The site on this methylmalonyl-CoA epimerase, from the Terrabacteria group, posed a problem of mixed chemistry. Leucine, isoleucine and phenylalanine side chains lay among arginines, histidines and acidic residues, so a binder had to cover nonpolar surface without stranding polar groups away from water.

Target sequence: MTSSAEHSRFLPPGDIHHIGIIVPDIAAAVADYRRLGFLAGETTRVPEQNVDIAAIRAGNSWIELMSPIDHDSGLGRFLANRGQGIHHVAYLVDDLRATLAGLAAGGVELIDREPRVGLHGWVIAFIHPRSCAGVLTELVERASTEAGH

Starting minibinder, 74 residues: MSEENKERLERIKGKYEVYRNMLPGPYKAAEEAIKEAVKAILNGKKPSDEVAKIILKDFGVTAEELKKIIEDAQ

This is the structural model for those sequences.
């Protein structure tokens, strides 16, 4: 029998906000997803973050395609060591600061202890893959309609 | 080496690995800061105030704590 404390959750069981996919050739990947019937967004180069990105709407979620510009980088080493494919999974949360505090108090190893602005302007934080069954995991704060995004 | 310092070292190594091998450009500053801090300490020097601020924020240790951790590991 699980206790009531074990039924409590510090990270709400929110929807998947996006899946990040790393690829060597972002134009080819966009074409692949278009052949599957997805509405693919434009590719954007973000040199200050060493990445080309494209967002593809998948129902109420996104597929975030990423390709490193300079392969002597964290994304480049990921691609070299693990190949193309899923890089990370991101979940929606309502209050990122409170969620991070609760996770830290529960012993979860955080990469980001405070929210930051990520790619696409999302407010995000990463959790260490050791705390996530080996999967690099991101939390994305649900946008406020009052802020107008 | 104390059990606390052993645990802290493992957390530092783990974060460094993710920054170096998985994350995009915005996380590079943390990677560079911890490398620079370790290099300074190994050369008998104090990390700059700016580097010390980054390692406290992103690795949860002061420069003095990091120095003790490194000395215990040698």
């Amino acid at each position: 029998m699980t206790s009531s404390a074990e039924h409590s959750r510090f990270l709400p069981p929110g929807d998947i906000h996006h899946i990040g996919i790393i690829v060597p050739d972002i134009a080819a990947a966009v074409a692949d997803y278009r052949r599957l019937g997805f509405l693919a967004g434009e590719t954007t180069r973000v040199p200050e973050q060493n990445v080309d990105i494209a967002a593809i709407r998948a129902g109420n979620s996104w597929i975030e395609l990423m390709s490193p510009i300079d392969h002597d980088s964290g994304l480049g080493r990921f691609l070299a060591n693990r190949g193309q494919g899923i890089h990370h999974v991101a979940y929606l949360v309502d209050d990122l600061r409170a969620t991070l505090a609760g996770l830290a108090a529960g012993g979860v190893e955080l990469i980001d202890r405070e929210p930051r602005v990520g790619l696409h302007g999302w407010v995000i934080a990463f959790i260490h893959p050791r705390s996530c069954a080996g999967v690099l995991t991101e939390l994305v704060e649900r946008a406020s309609t009052e802020a107008g995004h | 080496m104390s059990e606390e310092n052993k645990e802290r070292l493992e957390r530092i190594k783990g974060k460094y690995e993710v920054y170096r091998n998985m994350l995009p450009g915005p996380y590079k500053a943390a990677e560079e800061a911890i490398k620079e801090a370790v290099k300074a300490i190994l050369n008998g020097k104090k990390p700059s105030d700016e580097v010390a601020k980054i390692i406290l924020k992103d690795f949860g240790v002061t420069a003095e704590e990091l120095k003790k951790i490194i000395e215990d590991a040698q």

Every structure and binding outcome described here was predicted by computation, not measured. The starting binder met the target mainly through helix 1, the following loop and the beginning of helix 2. Each mutant was made from the best design so far, called the template, and compared with it. All swaps were in the binder.

## Mutant 1: position 19

Swapping Y to F at position 19, in helix 1, left predicted binding about the same. The ring still lay against target I111 but no longer hydrogen-bonded to its backbone, while binder Y27 gained a hydrogen bond to target R116. The hydroxyl appeared dispensable, and the template was unchanged.

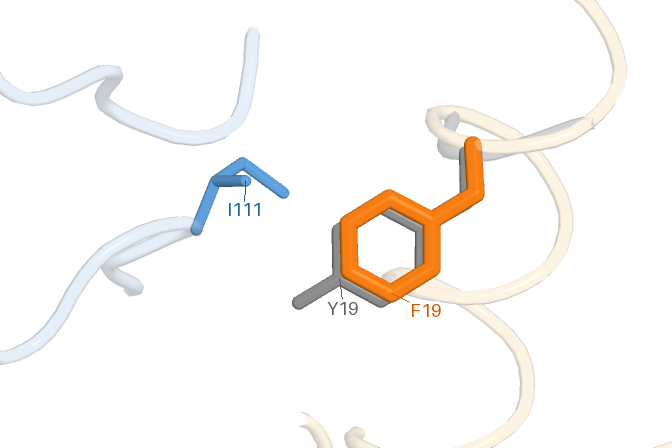
Y to F at position 19 beside target I111, with the old side chain gray, the new one orange and the target blue. Here and below, any dashes link polar atoms that lie close in one sampled model; the description keeps to bonds found in a majority of the models.

## Mutant 2: positions 18 and 23

With V to E at position 18 and L to Q at position 23, predicted binding was far weaker. The mutant could not be placed reliably. In the template, V18 touched target I111, H128 and P129, and the loop residue L23 touched target F126 and L136. Polar side chains probably suited these largely nonpolar surfaces poorly.

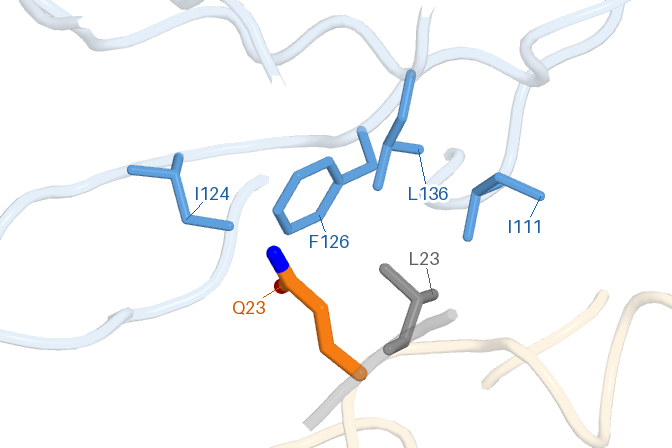
L to Q at position 23, overlaid on the template pose, with target I111, I124, F126 and L136.

## Mutant 3: positions 26 and 58

P to S at position 26 with D to S at position 58 came out ahead in the prediction and became the template. P26, early in helix 2, had rested against target Q49. Serine hydrogen-bonded to Q49 through its side chain, and to target Q49 and R116 through its backbone. Position 58, in helix 3, remained peripheral, and binder K15 and K57 no longer lay near target R113 and R116, respectively. New hydrogen bonds and reduced repulsion may both have contributed, but the swaps were not separated.

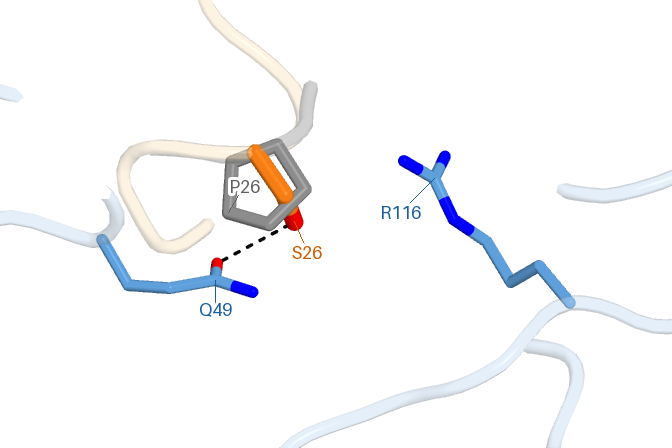
P to S at position 26, with target Q49 and R116.

## Mutant 4: positions 15 and 18

K to S at position 15 with V to A at position 18 was expected to hurt greatly. S15 hydrogen-bonded to the backbone of target I111 instead of L110 and lost the lysine's packing. A18 still touched target I111 but no longer reached H128 or P129. The binder shifted, and its G14 lost a backbone hydrogen bond to target H128, suggesting that the shorter pair seated helix 1 poorly.

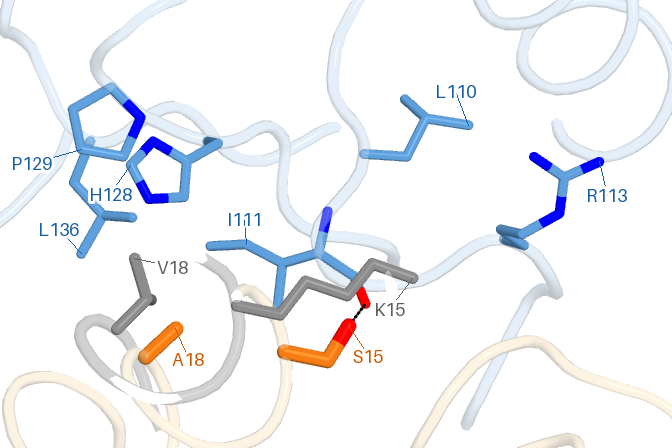
K to S at position 15 and V to A at position 18, with target L110, I111, H128 and P129.

## Mutant 5: position 14

G to S at position 14, in helix 1, was expected to help and was carried forward. The backbone hydrogen bond to target H128 persisted, and the new hydroxyl bonded to target H128 and R130. These added polar contacts were the likely source of the gain, although serine also tends to suit a helix better than glycine does.

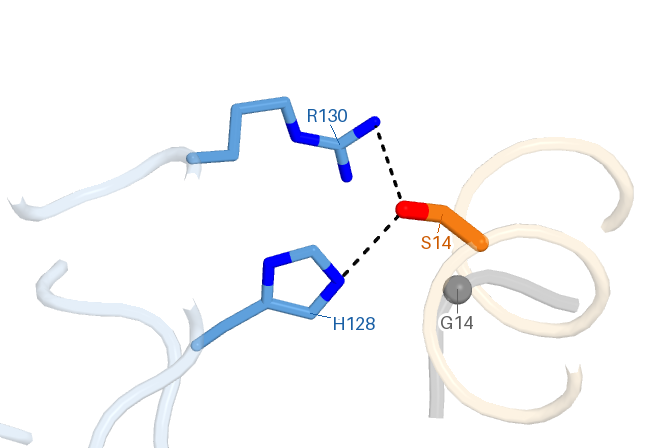
G to S at position 14, with target H128 and R130.

## Mutant 6: position 27

The mutant with Y to W at position 27, in helix 2, was expected to be a weaker binder. Tryptophan kept the hydrogen bond to target D112 and the packing against D112, R116 and F126, but exchanged contact with target I111 for I124. The larger ring may have fitted this niche less well.

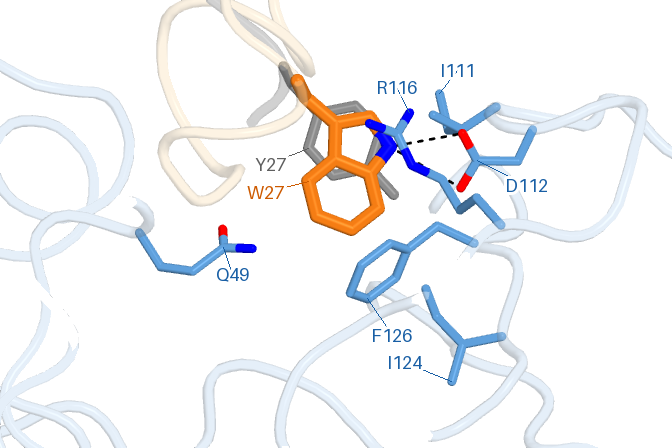
Y to W at position 27, with target I111, D112, R116, I124 and F126.

## Mutant 7: positions 14 and 68

S to G at position 14 with K to S at position 68 came out behind in the prediction. Glycine gave up the side-chain hydrogen bonds to target H128 and R130, while position 68, in helix 4, had no lasting contact in either form. Read alongside mutant 5, this pointed to the loss of S14.

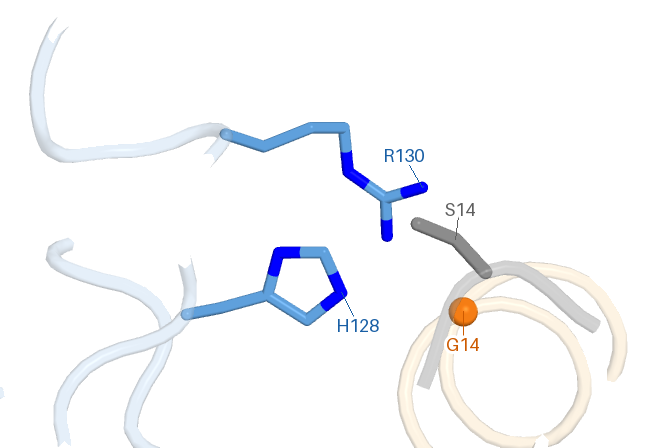
S to G at position 14, with target H128 and R130.

## Mutant 8: positions 14 and 20

After S to Y at position 14 and R to D at position 20, predicted binding was much weaker. No dependable binding mode emerged. Binder R20 had lain against target R77 despite their like charges, so an acid might have seemed a better partner. The loss of that packing, or tyrosine's bulk near target H128 and R130, could have outweighed any attraction.

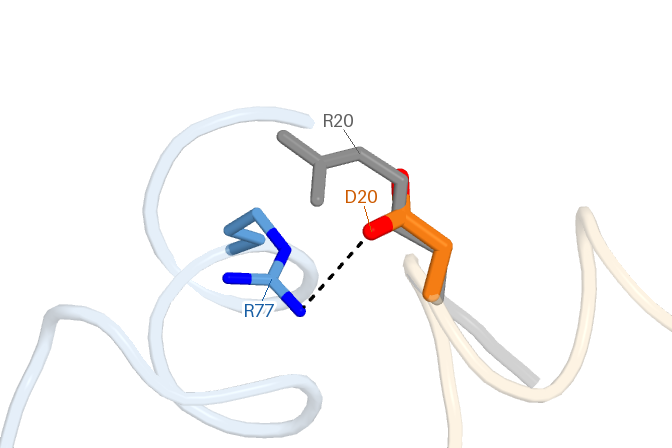
R to D at position 20, with target R77.

## Mutant 9: positions 22 and 23

M to F at position 22 with L to I at position 23 fell far behind in the prediction, and its placement was uncertain. M22, at the end of helix 1, had nestled against target F78, P129 and L136, with binder L23 against target F126 and L136. Both replacements were hydrophobic, so shape was the likelier problem: phenylalanine is rigid, and isoleucine branches near the backbone.

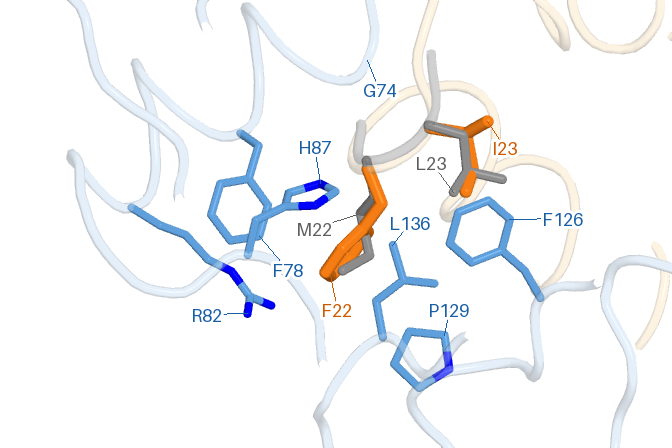
M to F at position 22 and L to I at position 23, with target F78, F126, P129 and L136.

## Mutant 10: positions 11 and 24

R to Y at position 11 with P to E at position 24 was expected to hurt severely, and gave no trustworthy complex. R11, in helix 1, had only grazed target E109 and R130, whereas binder P24 had rested on target L75. Removing proline may have loosened the loop, though the tyrosine could also have interfered.

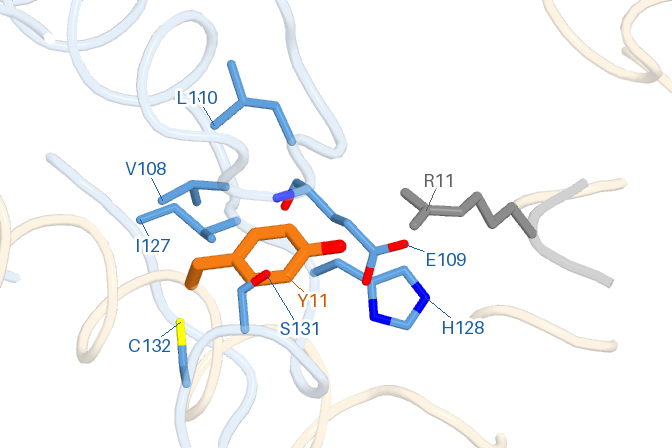
R to Y at position 11, overlaid on the template pose, with target E109, L110 and H128.

## Mutant 11: position 31

E to K at position 31, in helix 2, made little difference to predicted binding and was not kept. A salt bridge with target R77 became a pairing of like charges. Binder R11 gained packing against target E109, binder M22 gained a backbone hydrogen bond with target G74, and binder Y19 lost its packing against target I111. The salt bridge was apparently either minor or compensated.

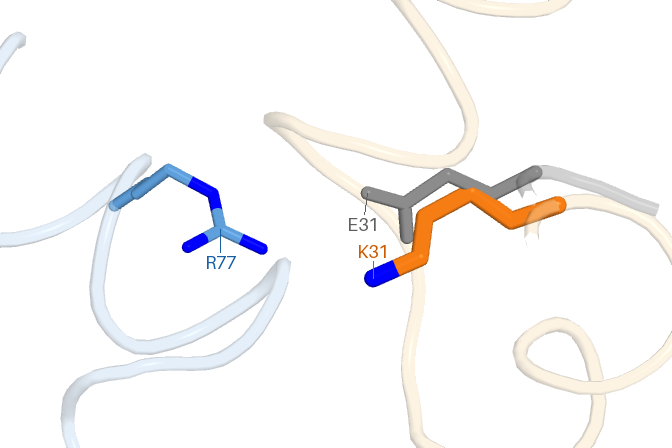
E to K at position 31, with target R77.

## Mutant 12: positions 21 and 27

The mutant with N to G at position 21 and Y to N at position 27 was expected to be a much weaker binder. Position 21, in helix 1, lost its backbone hydrogen bond with target F78. N27 merely brushed target D112 and R116, where tyrosine had bonded to D112 and also covered I111 and F126. Binder S26 lost its bond to target R116, although binder M22 gained one to target G74. Both the missing ring and glycine's flexibility could have contributed.

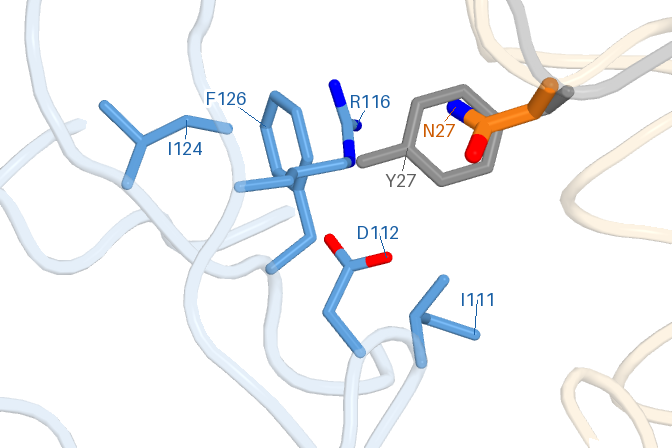
Y to N at position 27, with target I111, D112, R116 and F126.

## Mutant 13: positions 15 and 18

K to L at position 15 with V to W at position 18 made predicted binding far weaker, leaving no reliable pose. Leucine could not reproduce the lysine's hydrogen bond to the backbone of target L110, and tryptophan may have overfilled the valine's space against target I111, H128 and P129.

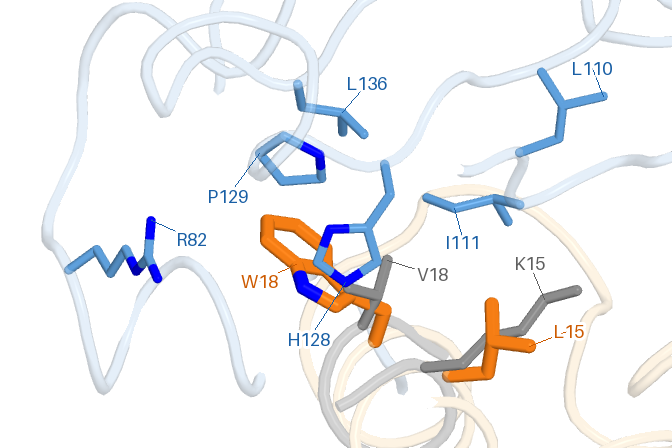
K to L at position 15 and V to W at position 18, with target L110, I111, H128 and P129.

## Mutant 14: positions 15 and 27

K to W at position 15 with Y to R at position 27 came out far behind in the prediction. The binder's position could not be established. Tryptophan added bulk where lysine had lain against target I111, and arginine replaced an aromatic ring with a positive charge near target R116. Either might have been disruptive, despite the nearby acid of target D112.

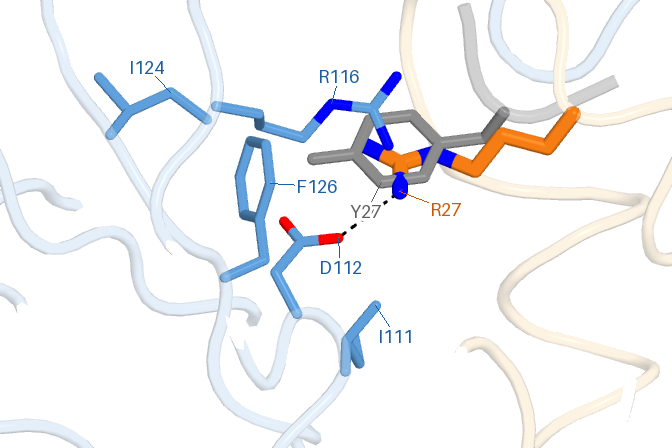
Y to R at position 27, with target I111, D112, R116 and F126.

## Mutant 15: positions 15 and 25

With K to F at position 15 and G to K at position 25, predicted binding was much weaker and the binding mode unresolved. G25, at the start of helix 2, had shared a backbone hydrogen bond with target Q49. Lysine is generally unfavorable at a helix's amino end, and phenylalanine may have crowded target I111, but neither explanation was isolated.

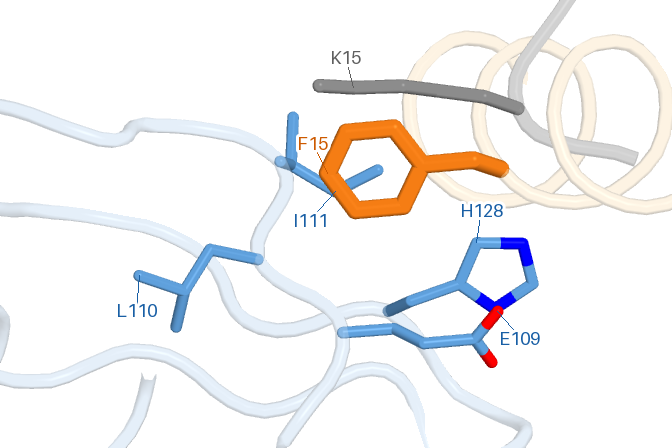
K to F at position 15, overlaid on the template pose, with target E109, L110, I111 and H128.

## Mutant 16: positions 14 and 59

S to A at position 14 with F to A at position 59 was expected to hurt greatly. A14 lacked the hydrogen bonds to target H128 and R130. Binder K15, V18 and L23 lost contacts with target L110, P129 and L136, respectively, while binder R11 met target R113 and binder Y19 bonded to target D112. F59, in helix 3, had scarcely reached the target but may have supported the binder's fold.

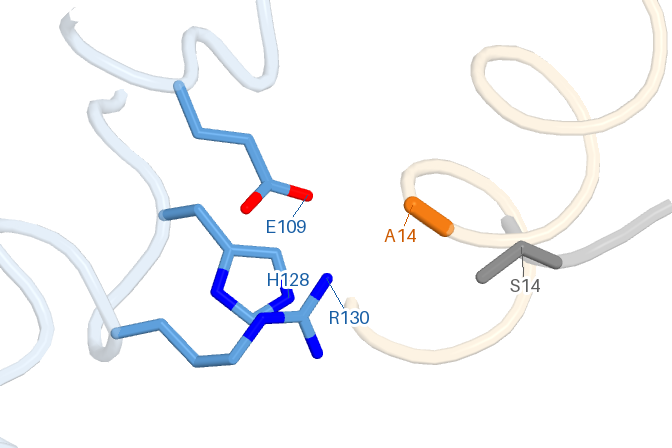
S to A at position 14, with the template overlaid on the new pose, beside target E109, H128 and R130.

## Mutant 17: positions 23 and 25

With L to M at position 23 and G to D at position 25, predicted binding was stronger, and both swaps entered the template. M23 retained the contacts with target F126 and L136. D25 lay against target Q49 and N50, replacing glycine's backbone hydrogen bond to Q49. Flexible methionine may have fitted better, and aspartate often stabilizes the start of a helix, but the gain could be assigned only to the pair.

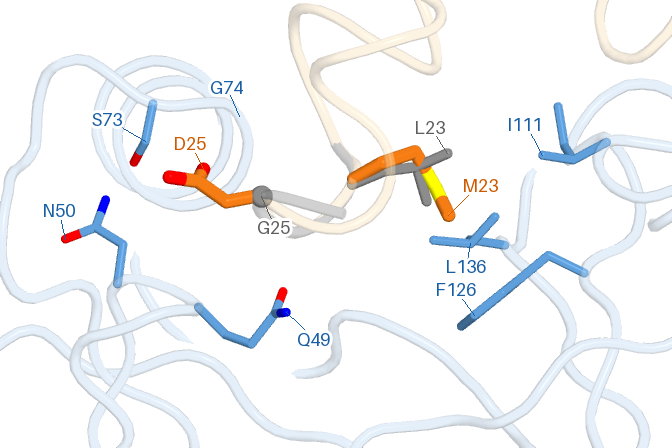
L to M at position 23 and G to D at position 25, with target Q49, N50, F126 and L136.

## Mutant 18: position 15

K to L at position 15 came out about level in the prediction and was not adopted. Leucine lost the hydrogen bonds to the backbone of target L110 and I111 but lay against I111 and H128, and binder M23 gained contact with target I111. Although the template had since changed, this tolerance implicated W18 in mutant 13.

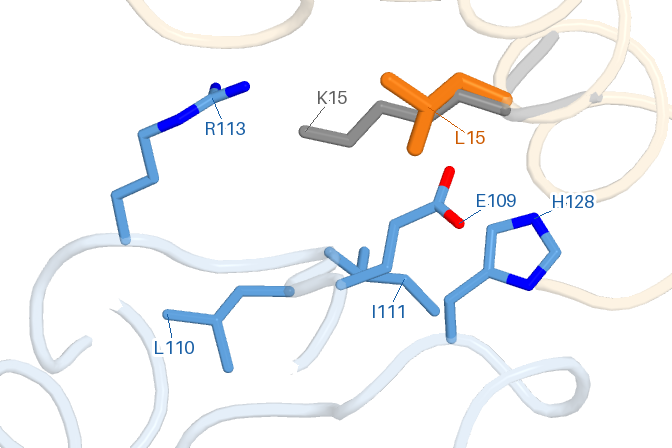
K to L at position 15, with target L110, I111 and H128.

## Mutant 19: positions 42 and 55

L to E at position 42 with I to L at position 55 was expected to be neutral, and the template stood. These positions, in helices 2 and 3, had no persistent target contact before or after. Binder K15 lost its hydrogen bond to the backbone of target I111 without evident cost.

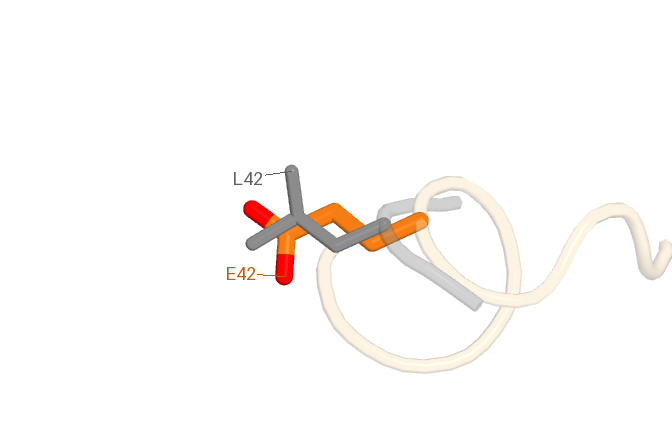
L to E at position 42, with no target residue near enough to draw.

## The resulting design

The best design was mutant 17, which came out far ahead of the start in the prediction and had a confidently modelled interface. It carried G to S at position 14, L to M at position 23, G to D at position 25, P to S at position 26 and D to S at position 58.

Final sequence: MSEENKERLERIKSKYEVYRNMMPDSYKAAEEAIKEAVKAILNGKKPSDEVAKIILKSFGVTAEELKKIIEDAQ

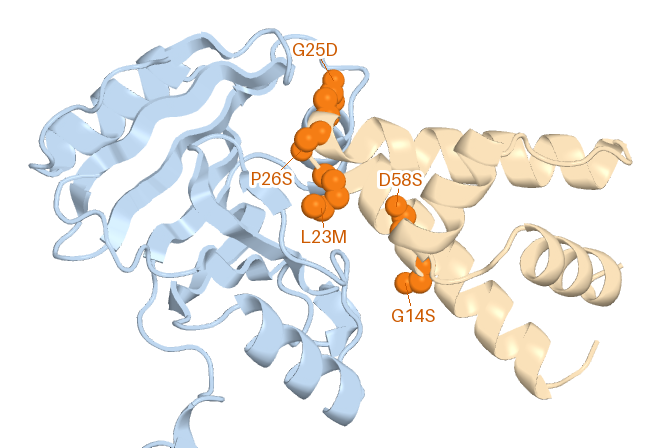
The final complex, with the target pale blue, the binder pale orange and side chains that differ from the start as orange spheres.

The predictions favored a hydrophobic center of moderate size: binder V18 against target I111, H128 and P129, binder M22 against target F78, P129 and L136, and methionine or leucine at position 23 against target F126 and L136. Binder P24 covered target L75. At position 27, tyrosine was preferred to tryptophan, combining broad packing with a hydrogen bond to target D112. Small polar residues were favored at the edges, most clearly S14 beside target H128, with binder D25 and S26 near target Q49 each supported only as part of a pair. Position 15 accepted lysine or leucine, position 19 tyrosine or phenylalanine, and position 31 either charge.

The predictions disfavored mutants that removed S14, made position 18 charged, smaller or much larger, put phenylalanine at 22, put glutamine or isoleucine at 23, or took the ring from 27. Most of these swaps had partners, so they mark risks rather than separate rules. Overall, the predictions favored preserving the shape of the nonpolar center and adding short hydrogen-bonding side chains around it.